# Mutating a minibinder against an Agathobaculum DUF2577 protein

The target is a DUF2577 domain-containing protein from Agathobaculum.

Target sequence: MPDLVEMIKQIAADVYDAKAPMEICYGTVQSLSPFKIRLDQKKTFGKEYFIVRYGTTTQSFEVGDELILIRMQGGQQWLILDRKGAL

Starting binder sequence: SEEIYRRLEKIIEILKKLVKKAKEAKTFEELREALKGFKEAEAELASVIMTIAKSPEPVSKKEIKALEEITKLMKEFGDVAFEKFEELMAQ

The predicted pose of the binder on its target:
Amino acid sequence: MPDLVEMIKQIAADVYDAKAPMEICYGTVQSLSPFKIRLDQKKTFGKEYFIVRYGTTTQSFEVGDELILIRMQGGQQWLILDRKGAL
Amino acid sequence: SEEIYRRLEKIIEILKKLVKKAKEAKTFEELREALKGFKEAEAELASVIMTIAKSPEPVSKKEIKALEEITKLMKEFGDVAFEKFEELMAQ
């Protein structure tokens, strides 16, 4: 059982981590060759930052497609869930 | 699928209870328990997300809406937990 000081340090770390949870967000396909996605904060990321769903590839997309994304915990990877606007 | 949606709805209900638990915490131990529950909810969400990633079916509007609600609740939990932590530290 940790002492009080160690418990407080663990709680502080856990609180800090809870401020950056997994979240749904949106991006736009900027280019395909190379594959680049622009996110809401106007930053552009290459393909190494993205995970695609089973059975899809970057070839499944077109420039200008709006994407539904999940930012994974840690903020360094996104899962591409689907294209937005297939209503 | 309906199973994915049910898992997401369960996460929503758990997160609502966790927000309340963090708000009502009176001790570091109670806040720690809320944070433990939050980590468990995050793990279940990650598992559901991986299930979605392995499925070839389009993500439904209900699933998207549930994920948006989860994001809102998780952000709320983080704010509440931080605020409670600062409150307890000031005592």
């Amino acid at each position: 059982m940790p002492d009080l000081v160690e418990m407080i340090k663990q709680i502080a770390a856990d609180v800090y981590d809870a401020k950056a949870p997994m979240e749904i967000c949106y991006g736009t396909v900027q280019s395909l060759s190379p594959f680049k996605i622009r996110l809401d904060q106007k930053k552009t990321f290459g393909k190494e930052y993205f995970i695609v769903r089973y059975g899809t590839t970057t070839q499944s997309f077109e420039v200008g497609d709006e994407l539904i994304l999940i930012r994974m915990q840690g903020g360094q990877q996104w899962l591409i869930l689907d294209r937005k606007g297939a209503l | 699928s309906e199973e994915i949606y049910r898992r997401l709805e369960k996460i929503i209900e758990i997160l609502k209870k966790l927000v309340k638990k963090a708000k009502e915490a009176k001790t570091f131990e109670e806040l720690r328990e809320a944070l433990k529950g939050f980590k468990e909810a995050e793990a279940e969400l990650a598992s559901v997300i991986m299930t979605i990633a392995k499925s070839p079916e389009p993500v439904s509007k209900k699933e998207i809406k549930a994920l948006e609600e989860i994001t809102k609740l998780m952000k709320e939990f983080g704010d509440v937990a931080f605020e409670k932590f600062e409150e307890l530290m000031a005592q």

All structures and outcomes described here are computed predictions, not measurements, and may not reflect real binding.

## Step 1: I64V

With I64V, in the binder's third helix, the complex is predicted to form about as readily as with the starting design. The isoleucine rests against I24 and I68 on the target's strands. Valine, one carbon shorter, meets target L87 instead, while binder V59 gains a backbone hydrogen bond to target D82. The new contacts may offset the lost ones, and the starting sequence remains the working design.

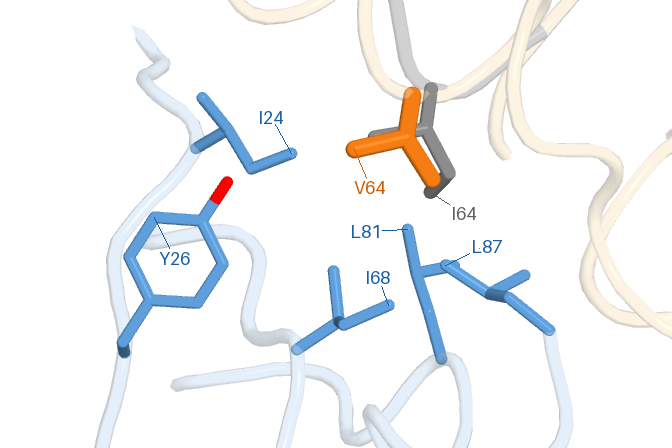
I64V is shown with the old side chain in gray, the new one in orange, and target I24, Y26, I68, L81 and L87 in blue. Throughout, dashed lines are the polar contacts of just the one model drawn; a bond that most other predictions lack is treated as absent in the text.

## Step 2: D79N and F85N

After D79N and F85N, both in helix 3, the modelled interface is plausibly as stable as before. At binder position 79, a salt bridge to target K19 becomes a hydrogen bond. Binder F85 lies across target I8, I11, A12 and V15, a hydrophobic helical surface that asparagine only grazes. The contacts do not explain why losing the ring costs so little. Neither mutation is kept.

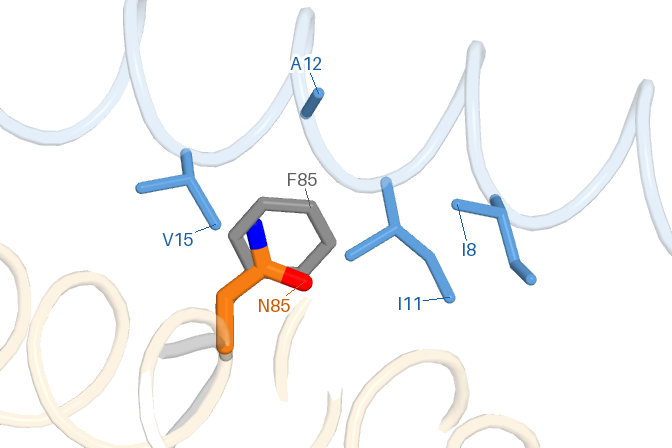
F85N is shown beside target I8, I11, A12 and V15.

## Step 3: E29R and K54A

For the variant with E29R and K54A in helix 2, predicted affinity stays about level with the working design. Binder position 29 brushes target M7 before, and M1 and M7 after, while position 54 hardly reaches target Y54 in either form. Both probably sit too far toward the rim for their charge to matter. Binder I49 also loses contact with target I70, and the pair is set aside.

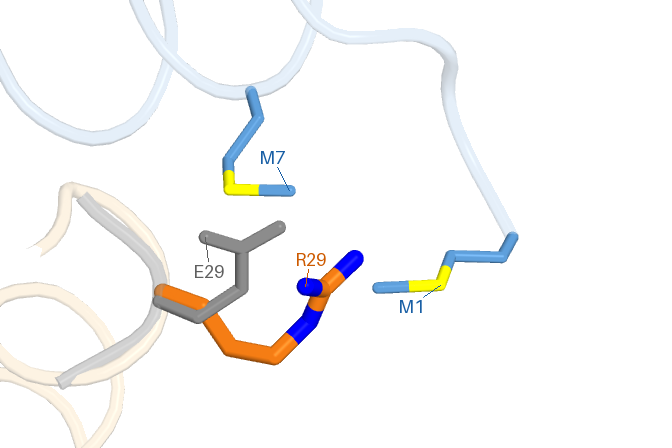
E29R is shown with target M1 and M7.

## Step 4: L31F and A46G

With L31F and A46G in helix 2, the complex is expected to form about as readily. The larger phenylalanine keeps the leucine's contact with target I11 and extends to V15. Glycine lacks the methyl group that alanine sets against target M22, so that contact fades. A gain and a loss may cancel, or both may be unimportant. The working design is unchanged.

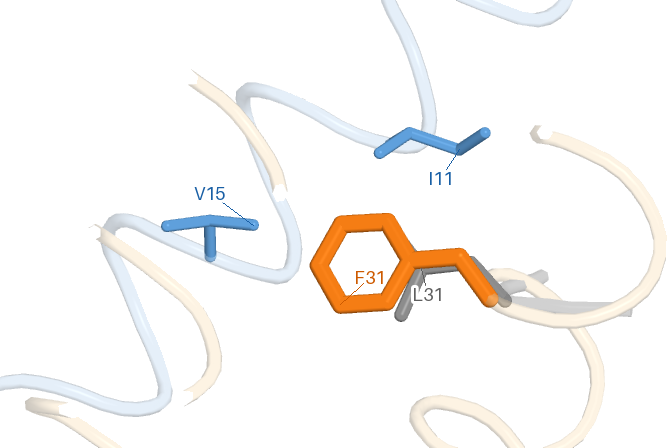
L31F is shown with target I11 and V15.

## Step 5: I49D and P58E

After I49D in helix 2 and P58E in the following loop, the modelled interface is plausibly less stable. Binder I49 sits against target M22 and I70, whereas aspartate retains only I70. A carboxylate among hydrophobic side chains gives up water with little in return, which could explain the decline.

Binder P58 only skims target R53 and D82, and glutamate skims R53, but removing proline may also loosen the loop. The two effects cannot be separated, and both mutations are dropped.

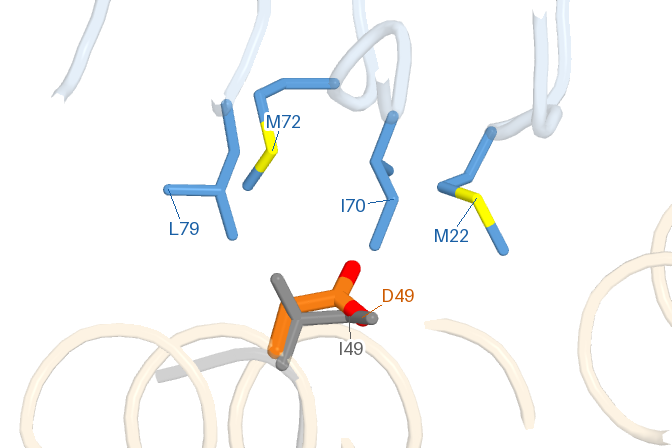
I49D is shown among target M22, I70, M72 and L79.

## Step 6: T71S

For the T71S variant, in helix 3, computed affinity stays roughly level. Threonine leans on target E23 and hydrogen-bonds to the backbone of target I24. Serine does the same and also nestles against I24. Their shared hydroxyl therefore seems sufficient, with the methyl group dispensable. The working design retains T71.

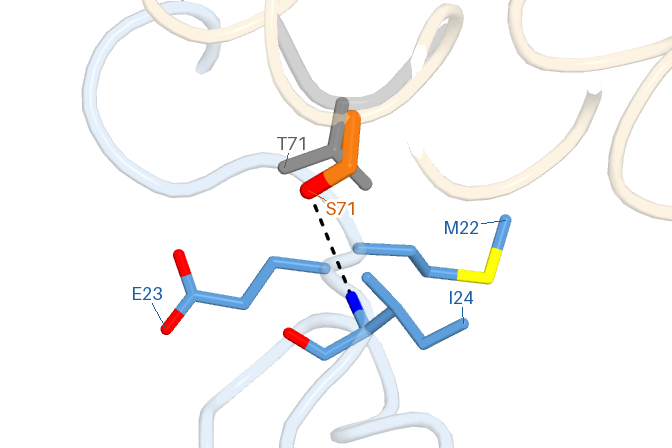
T71S is shown with target M22, E23 and I24.

## Step 7: L45R and A53L

With L45R and A53L in helix 2, the complex is predicted to form far less readily. In the working design, L45 contacts target M22, while A53 touches target L79 and shares a backbone-to-backbone hydrogen bond with target Y54.

The variant cannot be placed reliably on the target, so there are no new contacts to read. Arginine may bring charge into a hydrophobic patch, or the branched leucine may crowd the backbone pairing. Neither is carried forward.

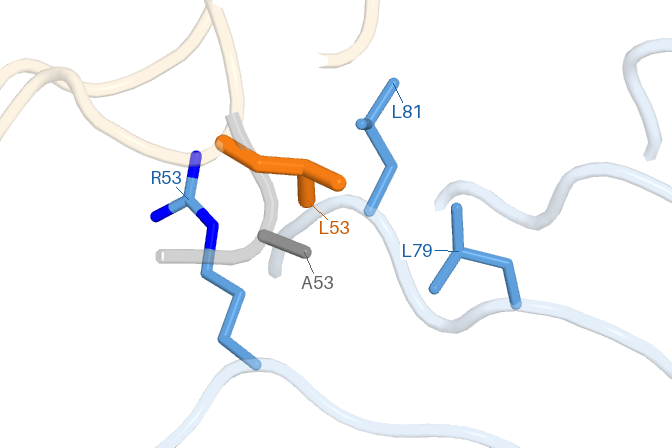
A53L is shown with target R53, L79 and L81.

## Step 8: M74N

After M74N in helix 3, the modelled interface is plausibly more stable. Methionine simply rests on P21 in a target loop. Asparagine keeps that contact and adds a hydrogen bond to the backbone of target M22. Loops often leave backbone groups unpaired, so a short amide may suit this spot better than a hydrophobic chain.

The gain comes even though binder K75 loses its salt bridge to target E23. M74N enters the working design.

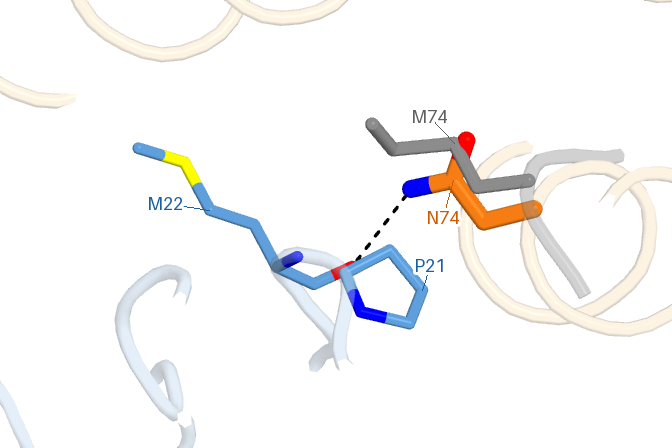
M74N is shown with target P21 and M22.

## Step 9: F38W and K39H

For the variant with F38W and K39H in helix 2, predicted affinity rises. Binder F38 contacts target A18, and the broader tryptophan spans D17, A18 and P21, where the target's helix gives way to a loop. Histidine replaces the lysine's salt bridge to target D14 with a hydrogen bond and lies against both D14 and D17. Binder E42 also settles onto target P21 and M22.

Fuller coverage of this helix end is a likely reason, though neither mutation can be credited alone. Both are kept.

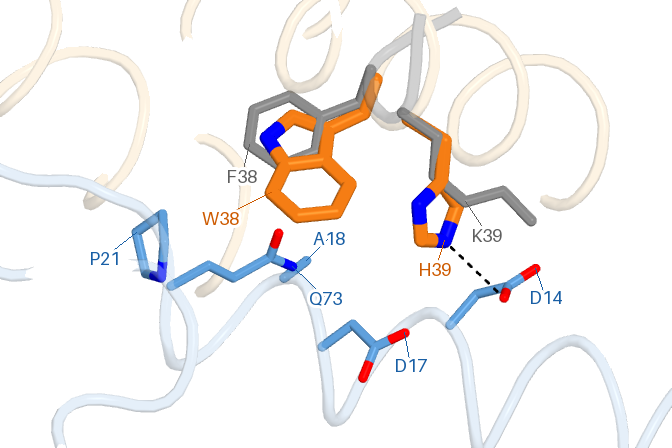
F38W and K39H are shown with target D14, D17, A18, P21 and Q73.

## Step 10: L31E and A53K

With L31E and A53K, toward opposite ends of helix 2, the complex is expected to form more readily. Glutamate maintains the leucine's contact with target I11, presumably through its methylene groups. Lysine preserves the backbone bond to target Y54 and the contact with L79, and also reaches target I51. Its long, unbranched stem may supply hydrophobic contact while its charge stays in water.

Elsewhere, binder I49 gains target M72, binder I52 loses its backbone bond to target R53, and binder V59 leaves target L81. Both mutations join the working design, with their individual contributions unresolved.

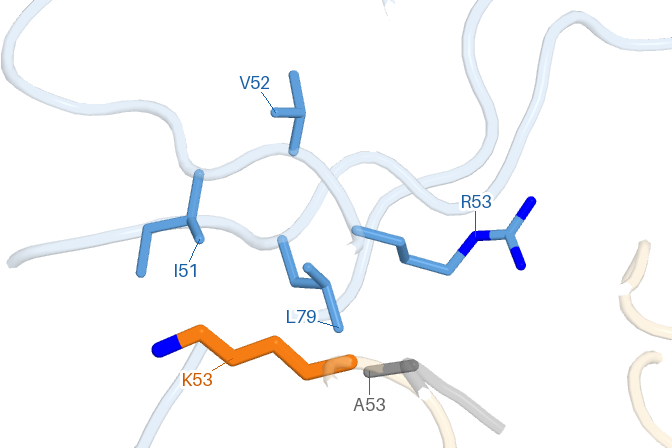
A53K is shown with target I51, V52, R53 and L79.

## Step 11: T71S and N74M

After T71S and the reversion N74M, the modelled interface is plausibly less stable. Serine keeps the bond to the backbone of target I24, and methionine touches target P21 as asparagine does. However, binder W38 and E42 lose target P21, and binder H39 loses target D17. In exchange, binder I52 regains its bond to target R53 and binder F82 meets target K19.

Because T71S alone is neutral in step 6, suspicion falls on methionine, which may disturb its neighbours. Binder N74 has no steady bond to target M22 in the current working design, so that bond is unlikely to be the whole explanation. Both mutations are discarded.

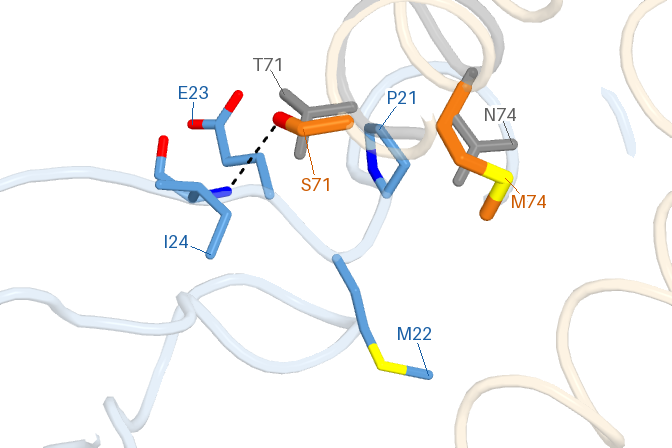
T71S and N74M are shown with target P21, M22, E23 and I24.

## Step 12: T71S and F82A

For the variant with T71S and F82A in helix 3, computed affinity stays about level. Serine again preserves the threonine's contacts. Binder F82 presses on target V15, which alanine scarcely reaches. Binder F85 also loses V15 and binder L67 loses target I24, while binder F28 gains target L4. The ring at position 82 appears dispensable here, but the working design stays as it is.

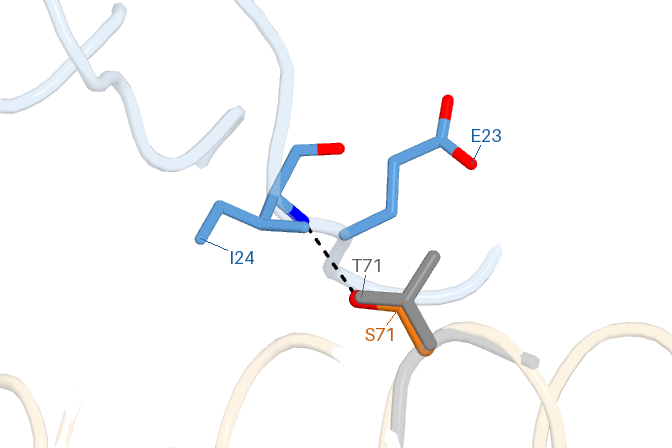
T71S is shown with target E23 and I24.

## Step 13: G78A and F85I

With G78A and F85I in helix 3, the complex is predicted to form less readily. Alanine makes firm contact with target A18 and K19, which glycine only approaches. Isoleucine keeps target I11 and V15 but lacks the phenylalanine's reach to I8 and A12. Binder E31 loses target I11, and binder E42 loses target P21 and a backbone bond to M22, although binder P56 and K75 gain polar contacts.

Since step 2 tolerates losing the F85 ring, the added methyl at position 78 may be wedging the helices apart. That remains an inference, and neither mutation is kept.

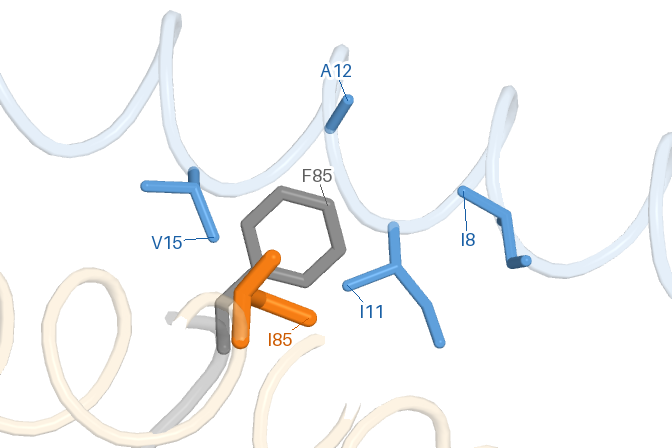
F85I is shown with target I8, I11, A12 and V15.

## Step 14: K75R

After K75R in helix 3, the modelled interface is plausibly as stable as before. The lysine has no lasting contact with the target, whereas arginine forms a salt bridge with target E23. Water competes for surface charges, which may be why the bridge adds so little. The working design keeps K75.

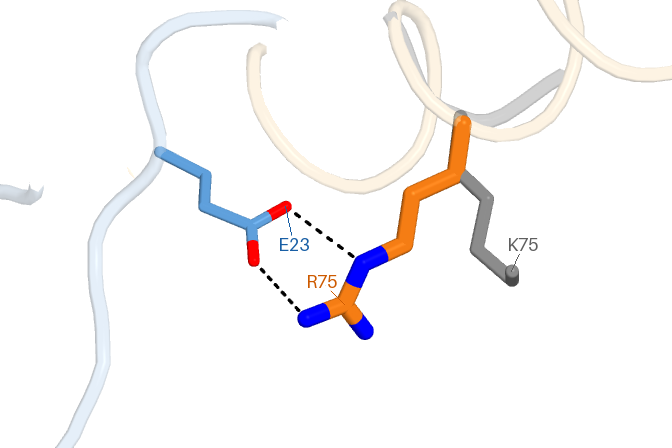
K75R is shown with target E23.

## Step 15: I49L and T71S

For the variant with I49L and T71S, predicted affinity holds roughly level. Leucine retains the isoleucine's contacts with target M22, I70 and M72 and adds L79, while serine behaves like threonine. Binder I52 and N74 recover hydrogen bonds, but binder I64 and L67 slip off target I24, and binder E42 off target P21.

Read alongside step 5, this suggests that hydrophobic character matters more than exact shape at position 49. The pair is not adopted.

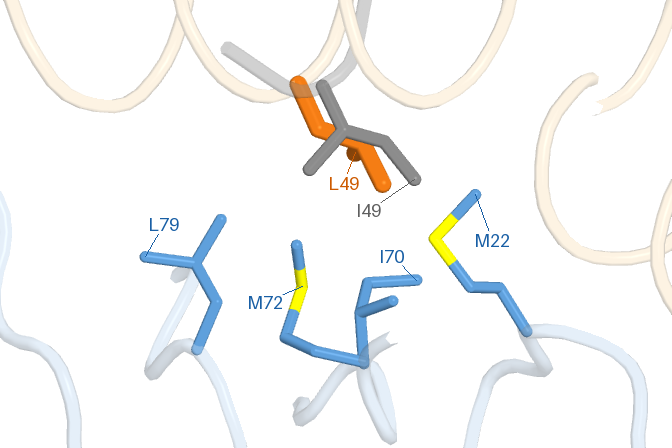
I49L is shown among target M22, I70, M72 and L79.

## Step 16: T71S and K75R

With T71S and K75R together, the complex is expected to form about as readily. Serine holds the bond to the backbone of target I24, and arginine again bridges to target E23. Binder I52 and N74 regain hydrogen bonds to target R53 and M22, respectively, while binder L67 loses target I24. Each mutation is neutral alone, and combining them reveals no benefit, so the working design stands.

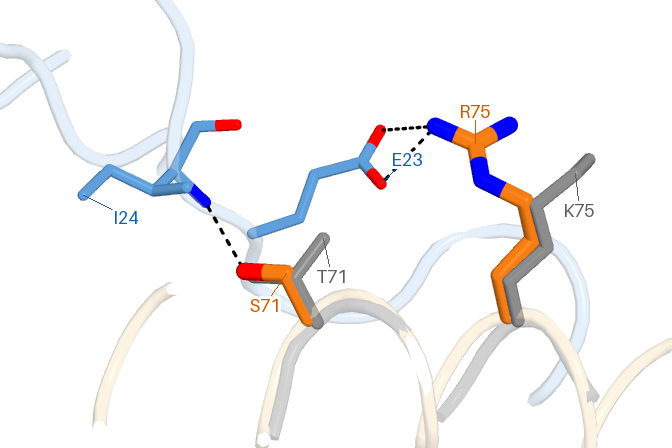
T71S and K75R are shown with target E23 and I24.

## Step 17: W38Y and K53Q

After W38Y and K53Q in helix 2, the modelled interface is plausibly less stable. Tyrosine keeps target A18 but gives up D17 and P21, and neighbouring binder H39 lets go of target D14 and D17. Glutamine touches target R53 and L79, but loses the lysine's contact with target I51 and the backbone pairing with Y54.

Either set of losses could be responsible, and a regained bond from binder N74 to target M22 apparently does not compensate. Both mutations are dropped.

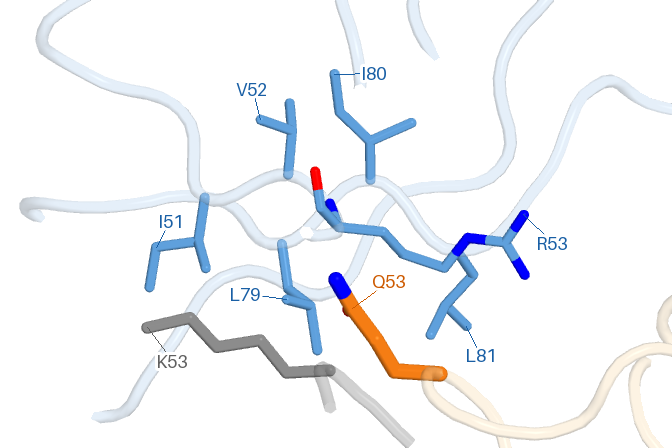
K53Q is shown with target I51, V52, R53, L79, I80 and L81.

## The final design

The best design overall is the working design from step 10, carrying L31E, F38W, K39H, A53K and M74N. It is predicted to be far better than the start, and its interface is modelled with confidence.

Final binder sequence: SEEIYRRLEKIIEILKKLVKKAKEAKTFEEEREALKGWHEAEAELASVIMTIKKSPEPVSKKEIKALEEITKLNKEFGDVAFEKFEELMAQ

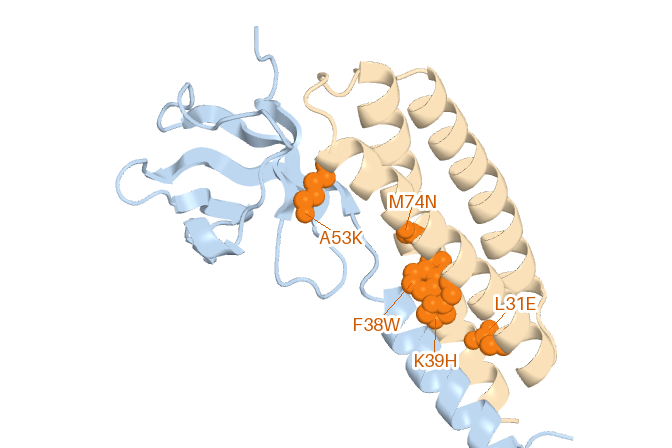
The final complex is shown with the target in pale blue, the binder in pale orange, and side chains that differ from the start as orange spheres.

## What this target wants from a binder

The predictions favor close coverage of the target's helix end and adjoining loop, from D14 to M22. On the binder, that means a broad aromatic at 38 together with a hydrogen-bonding ring at 39, as in W38 and H39, and a short amide at 74 in preference to methionine. A small hydroxyl side chain at 71, either threonine or serine, serves the backbone of target I24.

Around target M22, I70 and M72, the favored designs keep binder positions 45 and 49 hydrophobic, with isoleucine or leucine at 49. Lysine at 53, introduced together with E31, reaches target I51 and L79 while preserving the backbone pairing with target Y54. Binder F28, L35 and F85 cover the hydrophobic face of the target's helix, although this region tolerates losing the ring at either 82 or 85. Salt bridges from binder positions 75 and 79 appear to add little.

The predictions argue for avoiding charge at binder positions 45 and 49, leucine or glutamine at 53, tyrosine in place of W38, and alanine at 78 combined with isoleucine at 85. Each of these warnings comes from a double mutant, so the individual culprits remain uncertain.